# Fitting a minibinder to a bacterial rubredoxin

This site on a bacterial rubredoxin mixes greasy side chains on its strands with charged groups and exposed loop backbone. A binder has to cover the nonpolar surface without stranding the polar groups beside it.

Target sequence: MDRYQCRCQYVYDPVKGDATQGIAPMTPFADLPDSWVCPLCGLSKNFFVKEVGKPTSEQGHPTIKVTVKCFTTLRKAETCDMGEGTEHQLFEGATIHDLVEKLDIPMEAVMIVFVNNTEVDFQTVLKNGDRVALSPKTGGM

Starting binder, 73 residues: SEEISLESFRRLMRRFDRRRVQRELQSYLAPDYDGEINDDDFEDMLNIFYVYYYRPTGDREEFLRVVREIINR

A model of the two together, with the target as the first chain:
């Protein structure tokens, strides 16, 4: 389902809907009643434009590549291992949180995150060429 | 009584036999990995070990006790 953007920069996200006007989640923009208006500025659907170049990286959407290593129980062949690491493509502006989701690792399983030898948190925005090391809570020595 | 920095810890550990230290760290951080451990992997393992064992308490004596066990195994 496609996102649509108002001239005021509000983005209608069909996954979220619009609870302020009774629009349920998973409602395509085309299914919005003609009486629906931008919740921020009040403009009608006619002033919305289909948002281009969003989440799938094809045809020039900006992406970054990062190299990820995982340690201990987080290690998975082909997706997150150590050594040379595994390259992953993300949209520009992606965070560590987004990377961990892409790797299908529960957030609570990751305790230690390093980017380029610096300890960081899950909200850290990644840049092209970043090297990421992930380690879990470990029970012991 | 002074806090051990990550940089000081890395310098300390590099004074010991790399192969011994590497084997011990790998047993905790990458036990099933059978590939080559490069210099970046070793540094990552030192960083993770420091954060896991030193940072939670800042207990210099306990941390050095654990380090000595690794070195002497």
């Amino acid at each position: 389902m496609d996102r649509y953007q108002c001239r005021c920069q509000y983005v209608y996200d069909p996954v979220k809907g619009d609870a302020t006007q009774g629009i349920a989640p998973m409602t395509p923009f085309a299914d919005l009643p003609d009486s629906w208006v931008c919740p921020l500025c009040g403009l009608s659907k006619n002033f919305f434009v289909k948002e281009v170049g969003k989440p799938t990286s094809e045809q020039g959407h900006p992406t970054i590549k990062v190299t990820v290593k995982c340690f201990t129980t987080l290690r998975k062949a082909e997706t997150c291992d150590m050594g040379e690491g595994t390259e992953h493509q993300l949209f520009e502006g992606a965070t560590i949180h987004d990377l961990v989701e892409k790797l299908d690792i529960p957030m609570e399983a990751v305790m230690i995150v390093f980017v380029n030898n610096t300890e960081v948190d899950f909200q850290t925005v990644l840049k092209n060429g970043d090297r990421v090391a992930l380690s879990p809570k470990t029970g012991g020595m | 009584s002074e806090e051990i920095s990550l940089e000081s810890f890395r310098r300390l550990m590099r004074r010991f036999d790399r192969r011994r230290v590497q084997r011990e760290l790998q047993s905790y951080l990458a036990p099933d990995y059978d590939g080559e451990i490069n210099d970046d992997d070793f540094e990552d393992m030192l960083n993770i070990f420091y954060v896991y064992y030193y940072r939670p308490t800042g207990d210099r004596e306990e941390f050095l006790r654990v380090v000595r066990e690794i070195i002497n195994r």

All structures and effects here are predicted, and none is measured. The binder's third helix lies across target Phe71, Ile112 and Phe114, while the preceding loop covers target Met82. Each round mutates the binder and compares it with the baseline, the leading design at that point.

## Round 1: N47H/Y53M

Computed for N47H/Y53M: weaker binding, with no reliable placement on the target. Binder Asn47 normally touches target Phe114 and hydrogen-bonds to target Asn117, whereas binder Tyr53 has no steady partner. That makes N47H the likelier culprit, though neither mutation is isolated.

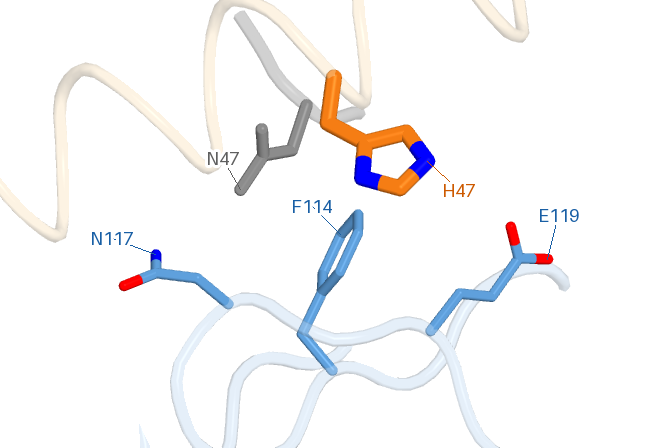
N47H near target Phe114, Asn117 and Glu119, with the old side chain gray, the new one orange and target residues blue. Dashes in these pictures mark polar contacts in a single prediction; the text counts only contacts that most of the models share.

## Round 2: Y33L

Following Y33L, predicted binding is reduced, and the pose becomes uncertain. Binder Tyr33 rests against target Arg75 and Met82. A flat ring suits both arginine and methionine, and the shorter, branched leucine probably cannot cover the same surface.

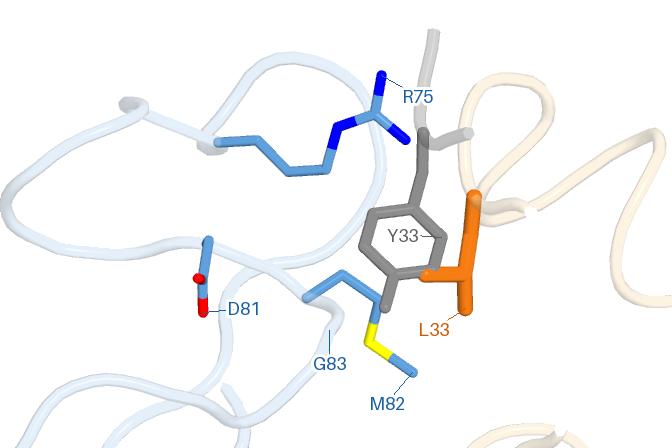
Y33L beside target Arg75, Met82 and Gly83.

## Round 3: Y33F

If the binder takes on Y33F, its engagement will likely be preserved. Phenylalanine keeps target Met82 and trades Arg75 for Gly83, while binder Asn38 loses its hydrogen bond to that glycine's backbone. The ring seems to matter more than the hydroxyl here. The starting design remains the baseline.

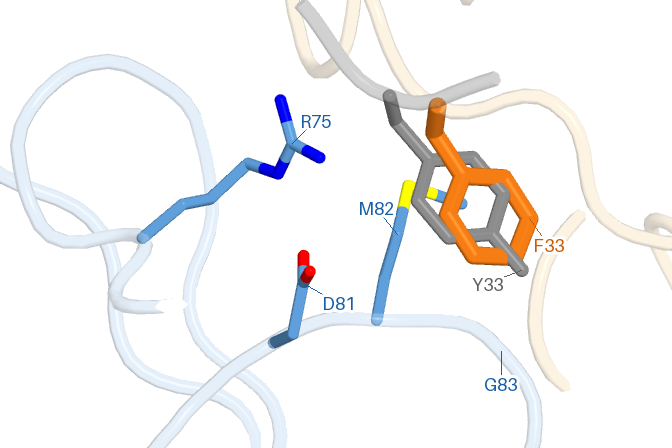
Y33F beside target Arg75, Met82 and Gly83.

## Round 4: Y52M/P56L

Computed for Y52M/P56L: much tighter binding. Binder Tyr52 reaches only target Thr138, but Met52 also meets Ile112, Lys137 and Gly139. Binder Leu56 joins it against Ile112 and Lys137, where proline has no steady contact.

Flexible methionine and helix-friendly leucine plausibly extend the hydrophobic face, although their shares cannot be separated. Elsewhere, binder Asp40 gains contact with target Arg131. Both mutations enter the baseline.

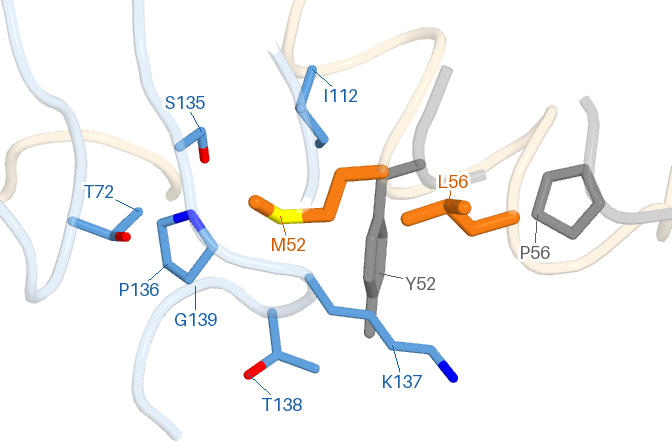
Y52M/P56L near target Ile112, Lys137, Thr138 and Gly139.

## Round 5: A30L

Following A30L, predicted binding is enhanced. Binder Ala30 touches target Arg75 and Met82; leucine instead bridges Met82 and Phe71, presumably filling nonpolar space beyond a methyl group's reach. The backbones of binder Pro31 and Asp40 gain hydrogen bonds to target Arg75 and Asn117, respectively, while binder Asp41 loses one to target Gly83. Leu30 is carried forward.

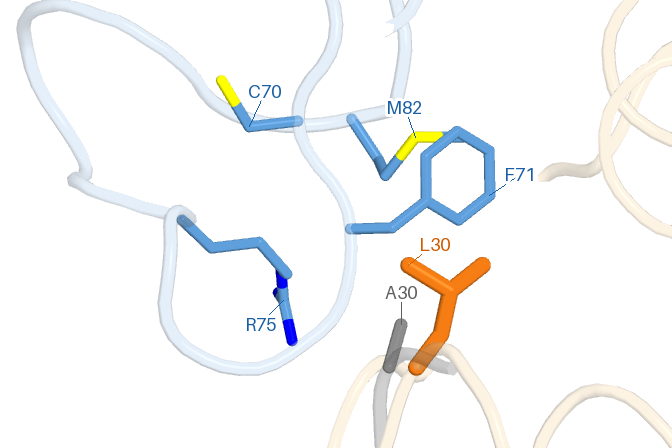
A30L near target Phe71, Arg75 and Met82.

## Round 6: E2P/Q22E/L64Y/N72G

If the binder takes on E2P/Q22E/L64Y/N72G, its engagement will likely be enhanced. None of these positions holds a steady target contact before or after, so the interface offers no explanation. The whole set joins the baseline.

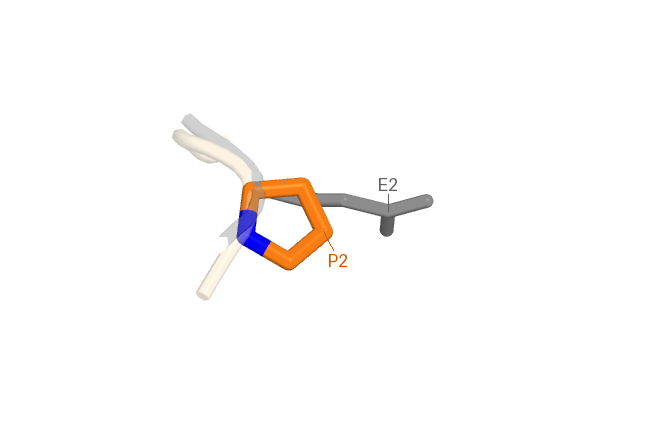
E2P, with no target residue close enough to draw.

## Round 7: L29H/L30Y/E43L/N47Q

Computed for L29H/L30Y/E43L/N47Q: much weaker binding, without a dependable pose. Binder Leu29 and Leu30 normally sit at target Thr72 and Phe71, and binder Glu43 and Asn47 at target Asn117. Disturbing both regions together leaves the cause unresolved.

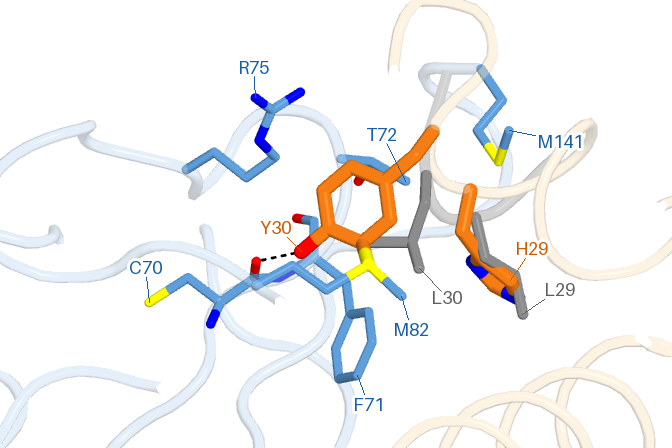
L30Y and L29H near target Phe71, Thr72 and Met82.

## Round 8: L30A/E43I/D44L/I48R

Following L30A/E43I/D44L/I48R, predicted binding is sharply reduced and no clear pose emerges. Binder Ile48 normally nestles among target Phe71, Ile112 and Phe114, an awkward home for arginine's charge. But the set also undoes the useful Leu30 and replaces binder Asp44 and Glu43, both polar partners of target Asn117.

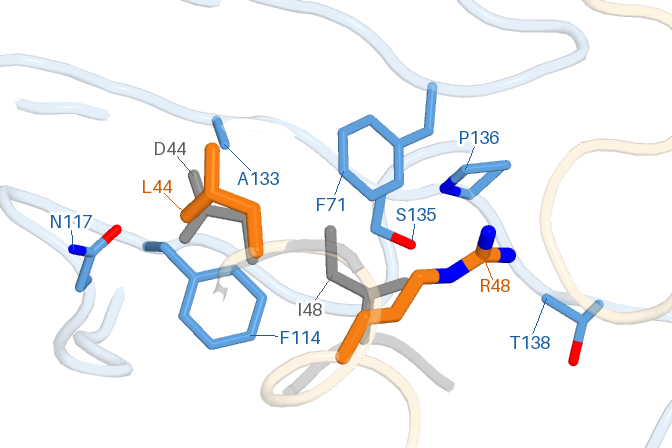
I48R and D44L near target Phe71, Phe114 and Asn117.

## Round 9: S8E

If the binder takes on S8E, its engagement will likely be preserved. Neither side chain at this first-helix position makes steady contact with the target. The baseline keeps serine.

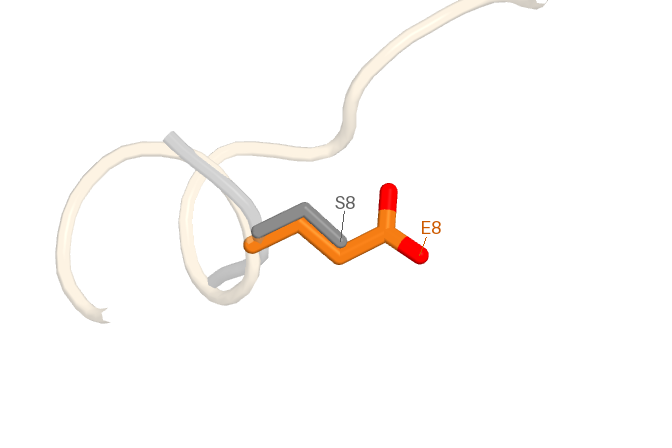
S8E, with no target residue within drawing distance.

## Round 10: Y28R/D40G/E43Y/R55H

Computed for Y28R/D40G/E43Y/R55H: much weaker binding. Binder Gly40 keeps the backbone hydrogen bond to target Asn117 but loses aspartate's salt bridge to Arg131. Binder His55, shorter and mostly neutral, loses arginine's bridge to target Glu119. The new Arg28 and Tyr43 only graze the target, so the missing charge pairs are a plausible explanation.

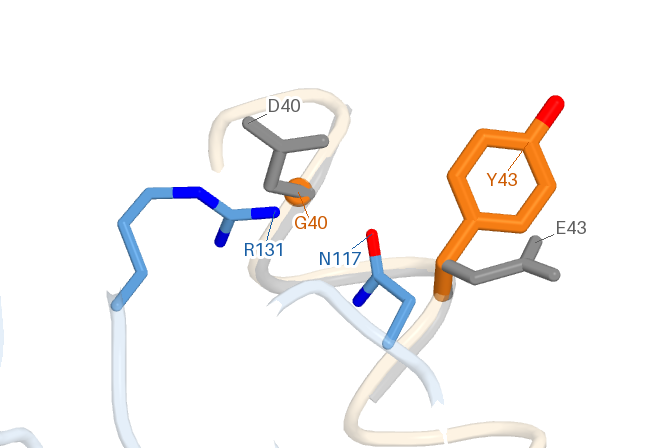
D40G and E43Y beside target Asn117 and Arg131.

## Round 11: L29F/Y33W/D44V/Y53L

Following L29F/Y33W/D44V/Y53L, predicted binding falls steeply. Binder Phe29 adds contact with target Thr72 and Gly139, but Trp33 gives up target Arg75 and tyrosine's hydrogen bond to Gly83. Binder Val44 keeps target Phe71 yet cannot hydrogen-bond to Asn117, and Leu53 has no steady partner. The backbone bonds of binder Pro31 and Asp40 also vanish, suggesting that added bulk does not repay lost polar contacts.

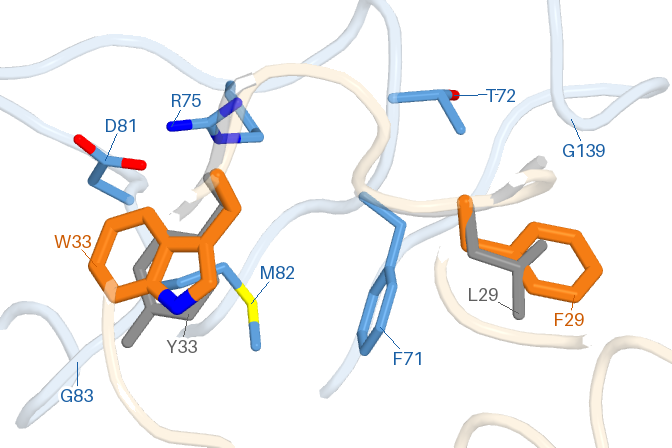
Y33W and L29F near target Thr72, Arg75, Met82 and Gly83.

## Round 12: Y28K/L29M/Y33R/D40S

If the binder takes on Y28K/L29M/Y33R/D40S, its engagement will likely be impaired. Binder Arg33 still touches target Met82 but brings positive charge close to Arg75, which should repel it. Binder Met29 loses the backbone pairing with target Thr72, and Lys28 has no lasting contact. Binder Ser40 trades the target Arg131 salt bridge for a hydrogen bond to Lys69. A new bridge from binder Asp44 to that lysine apparently cannot compensate.

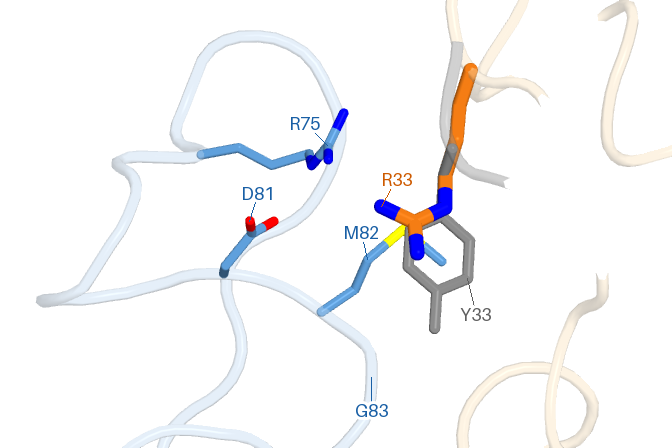
Y33R beside target Arg75, Met82 and Gly83.

## Round 13: L30I/P31A/Y33N/Y53W

Computed for L30I/P31A/Y33N/Y53W: much weaker binding, with the pose unresolved. The set reshapes the binder loop that holds target Phe71, Arg75 and Met82. Losing the ring at position 33 echoes Round 2, though isoleucine's different branching, the loss of proline's rigidity or the bulky Trp53 could also contribute.

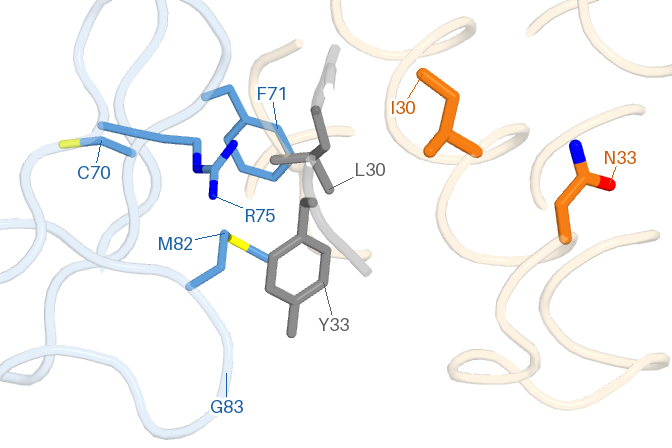
L30I and Y33N laid onto the baseline's pose, near target Phe71, Arg75 and Met82.

## Round 14: L29F

Following L29F alone, predicted binding is greatly reduced. The ring gains contact with target Phe71 and Thr72, and the backbone pairing survives. However, binder Pro31 loses its hydrogen bond to target Arg75, while binder Met52 and Leu56 lose target Gly139 and Lys137, respectively. The larger side chain probably shifts the binder on its seat, so an extra local contact comes at a wider cost.

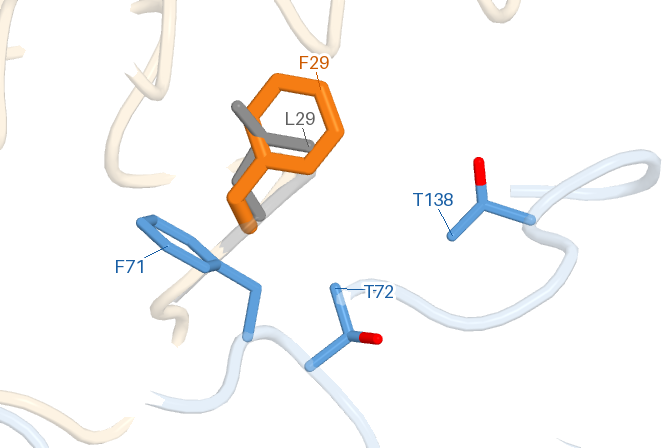
L29F beside target Phe71, Thr72 and Thr138.

## Round 15: S8E/E43N

If the binder takes on S8E/E43N, its engagement will likely be preserved. Binder Glu8 again has no steady partner, and Asn43 only brushes target Asn117, which glutamate contacts more fully. That contact thus seems dispensable. The baseline is unchanged.

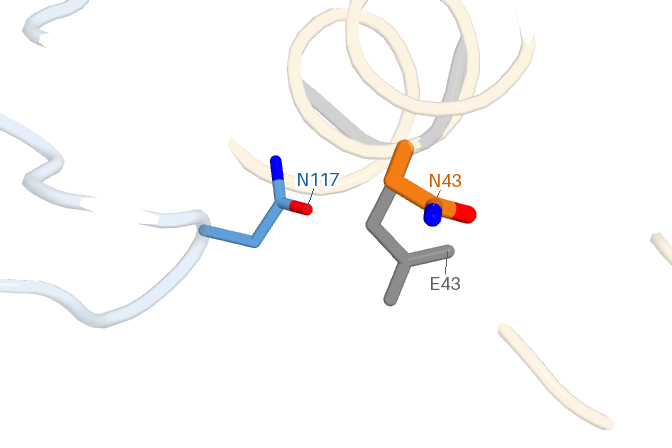
E43N beside target Asn117.

## Round 16: Y33L/E43F

Computed for Y33L/E43F: much weaker binding and no trustworthy pose. Leucine again removes the binder ring that meets target Arg75 and Met82, this time along with its hydrogen bond to Gly83. Binder Phe43 may add to the cost near polar target Asn117, but it is never tested alone.

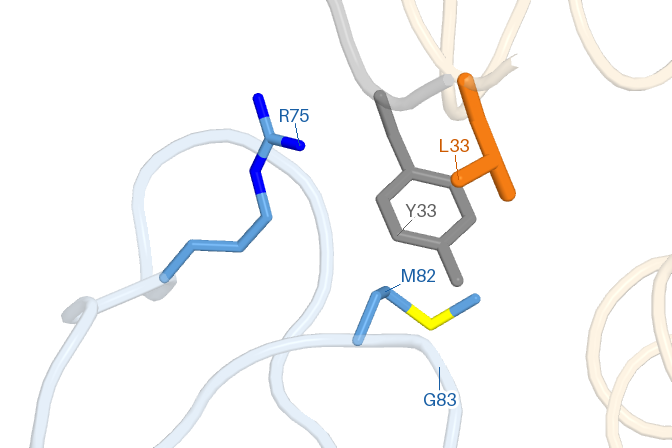
Y33L near target Arg75, Met82 and Gly83.

## Round 17: L30Y/P31D/D40Q/V51K

Following L30Y/P31D/D40Q/V51K, predicted binding drops markedly. Binder Lys51 retains target Ile112 and Phe114 and gains a salt bridge to Glu119. However, binder Tyr30 leaves target Phe71 and Met82, Asp31 loses the backbone bond to target Arg75, and neutral Gln40 hydrogen-bonds to target Arg131 in place of a salt bridge. These losses seem to outweigh the gain.

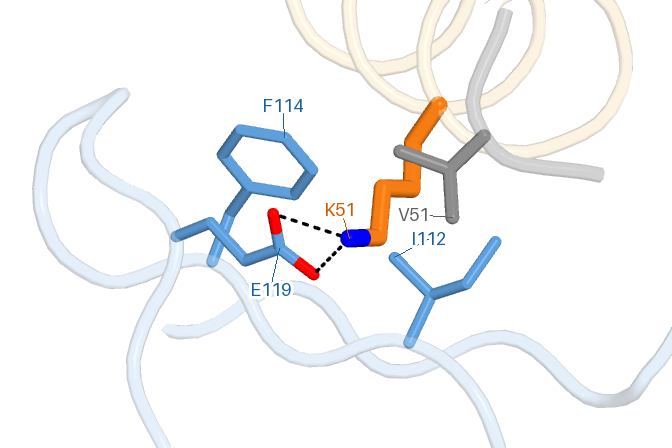
V51K near target Ile112, Phe114 and Glu119.

## What this target wants

The best design is the Round 6 baseline, carrying E2P/Q22E/A30L/Y52M/P56L/L64Y/N72G, and it is predicted to bind far better than the start.

Final sequence: SPEISLESFRRLMRRFDRRRVERELQSYLLPDYDGEINDDDFEDMLNIFYVMYYRLTGDREEFYRVVREIIGR

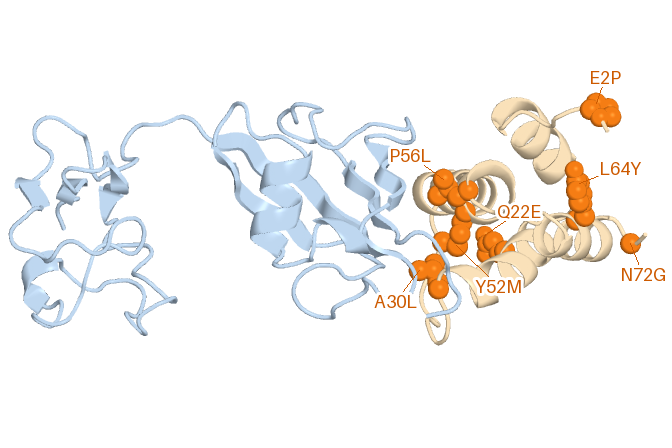
The final complex, target pale blue and binder pale orange, with side chains that differ from the start as orange spheres.

The predictions favor a continuous nonpolar face: binder Met45, Ile48 and Val51 over the target's Phe71, Ile112 and Phe114 patch, extended by binder Met52 and Leu56 toward target Lys137. In the binder's loop, they favor leucine at 30, between target Phe71 and Met82, and tyrosine at 33, where phenylalanine also serves in the starting design.

Around that core, the modelled interface pairs binder Asp40, Asp41 and Arg55 with target Arg131, Lys69 and Glu119, respectively. Binder Asp44 and Asn47 hydrogen-bond to target Asn117, and the backbones of binder Leu29 and Pro31 hold target Thr72 and Arg75.

The clearest things to avoid in the binder are phenylalanine at 29 and leucine at 33. Evidence from combined mutations also argues, less firmly, against positive charge at 33 or 48, tyrosine at 30, and removing the salt bridges at the rim.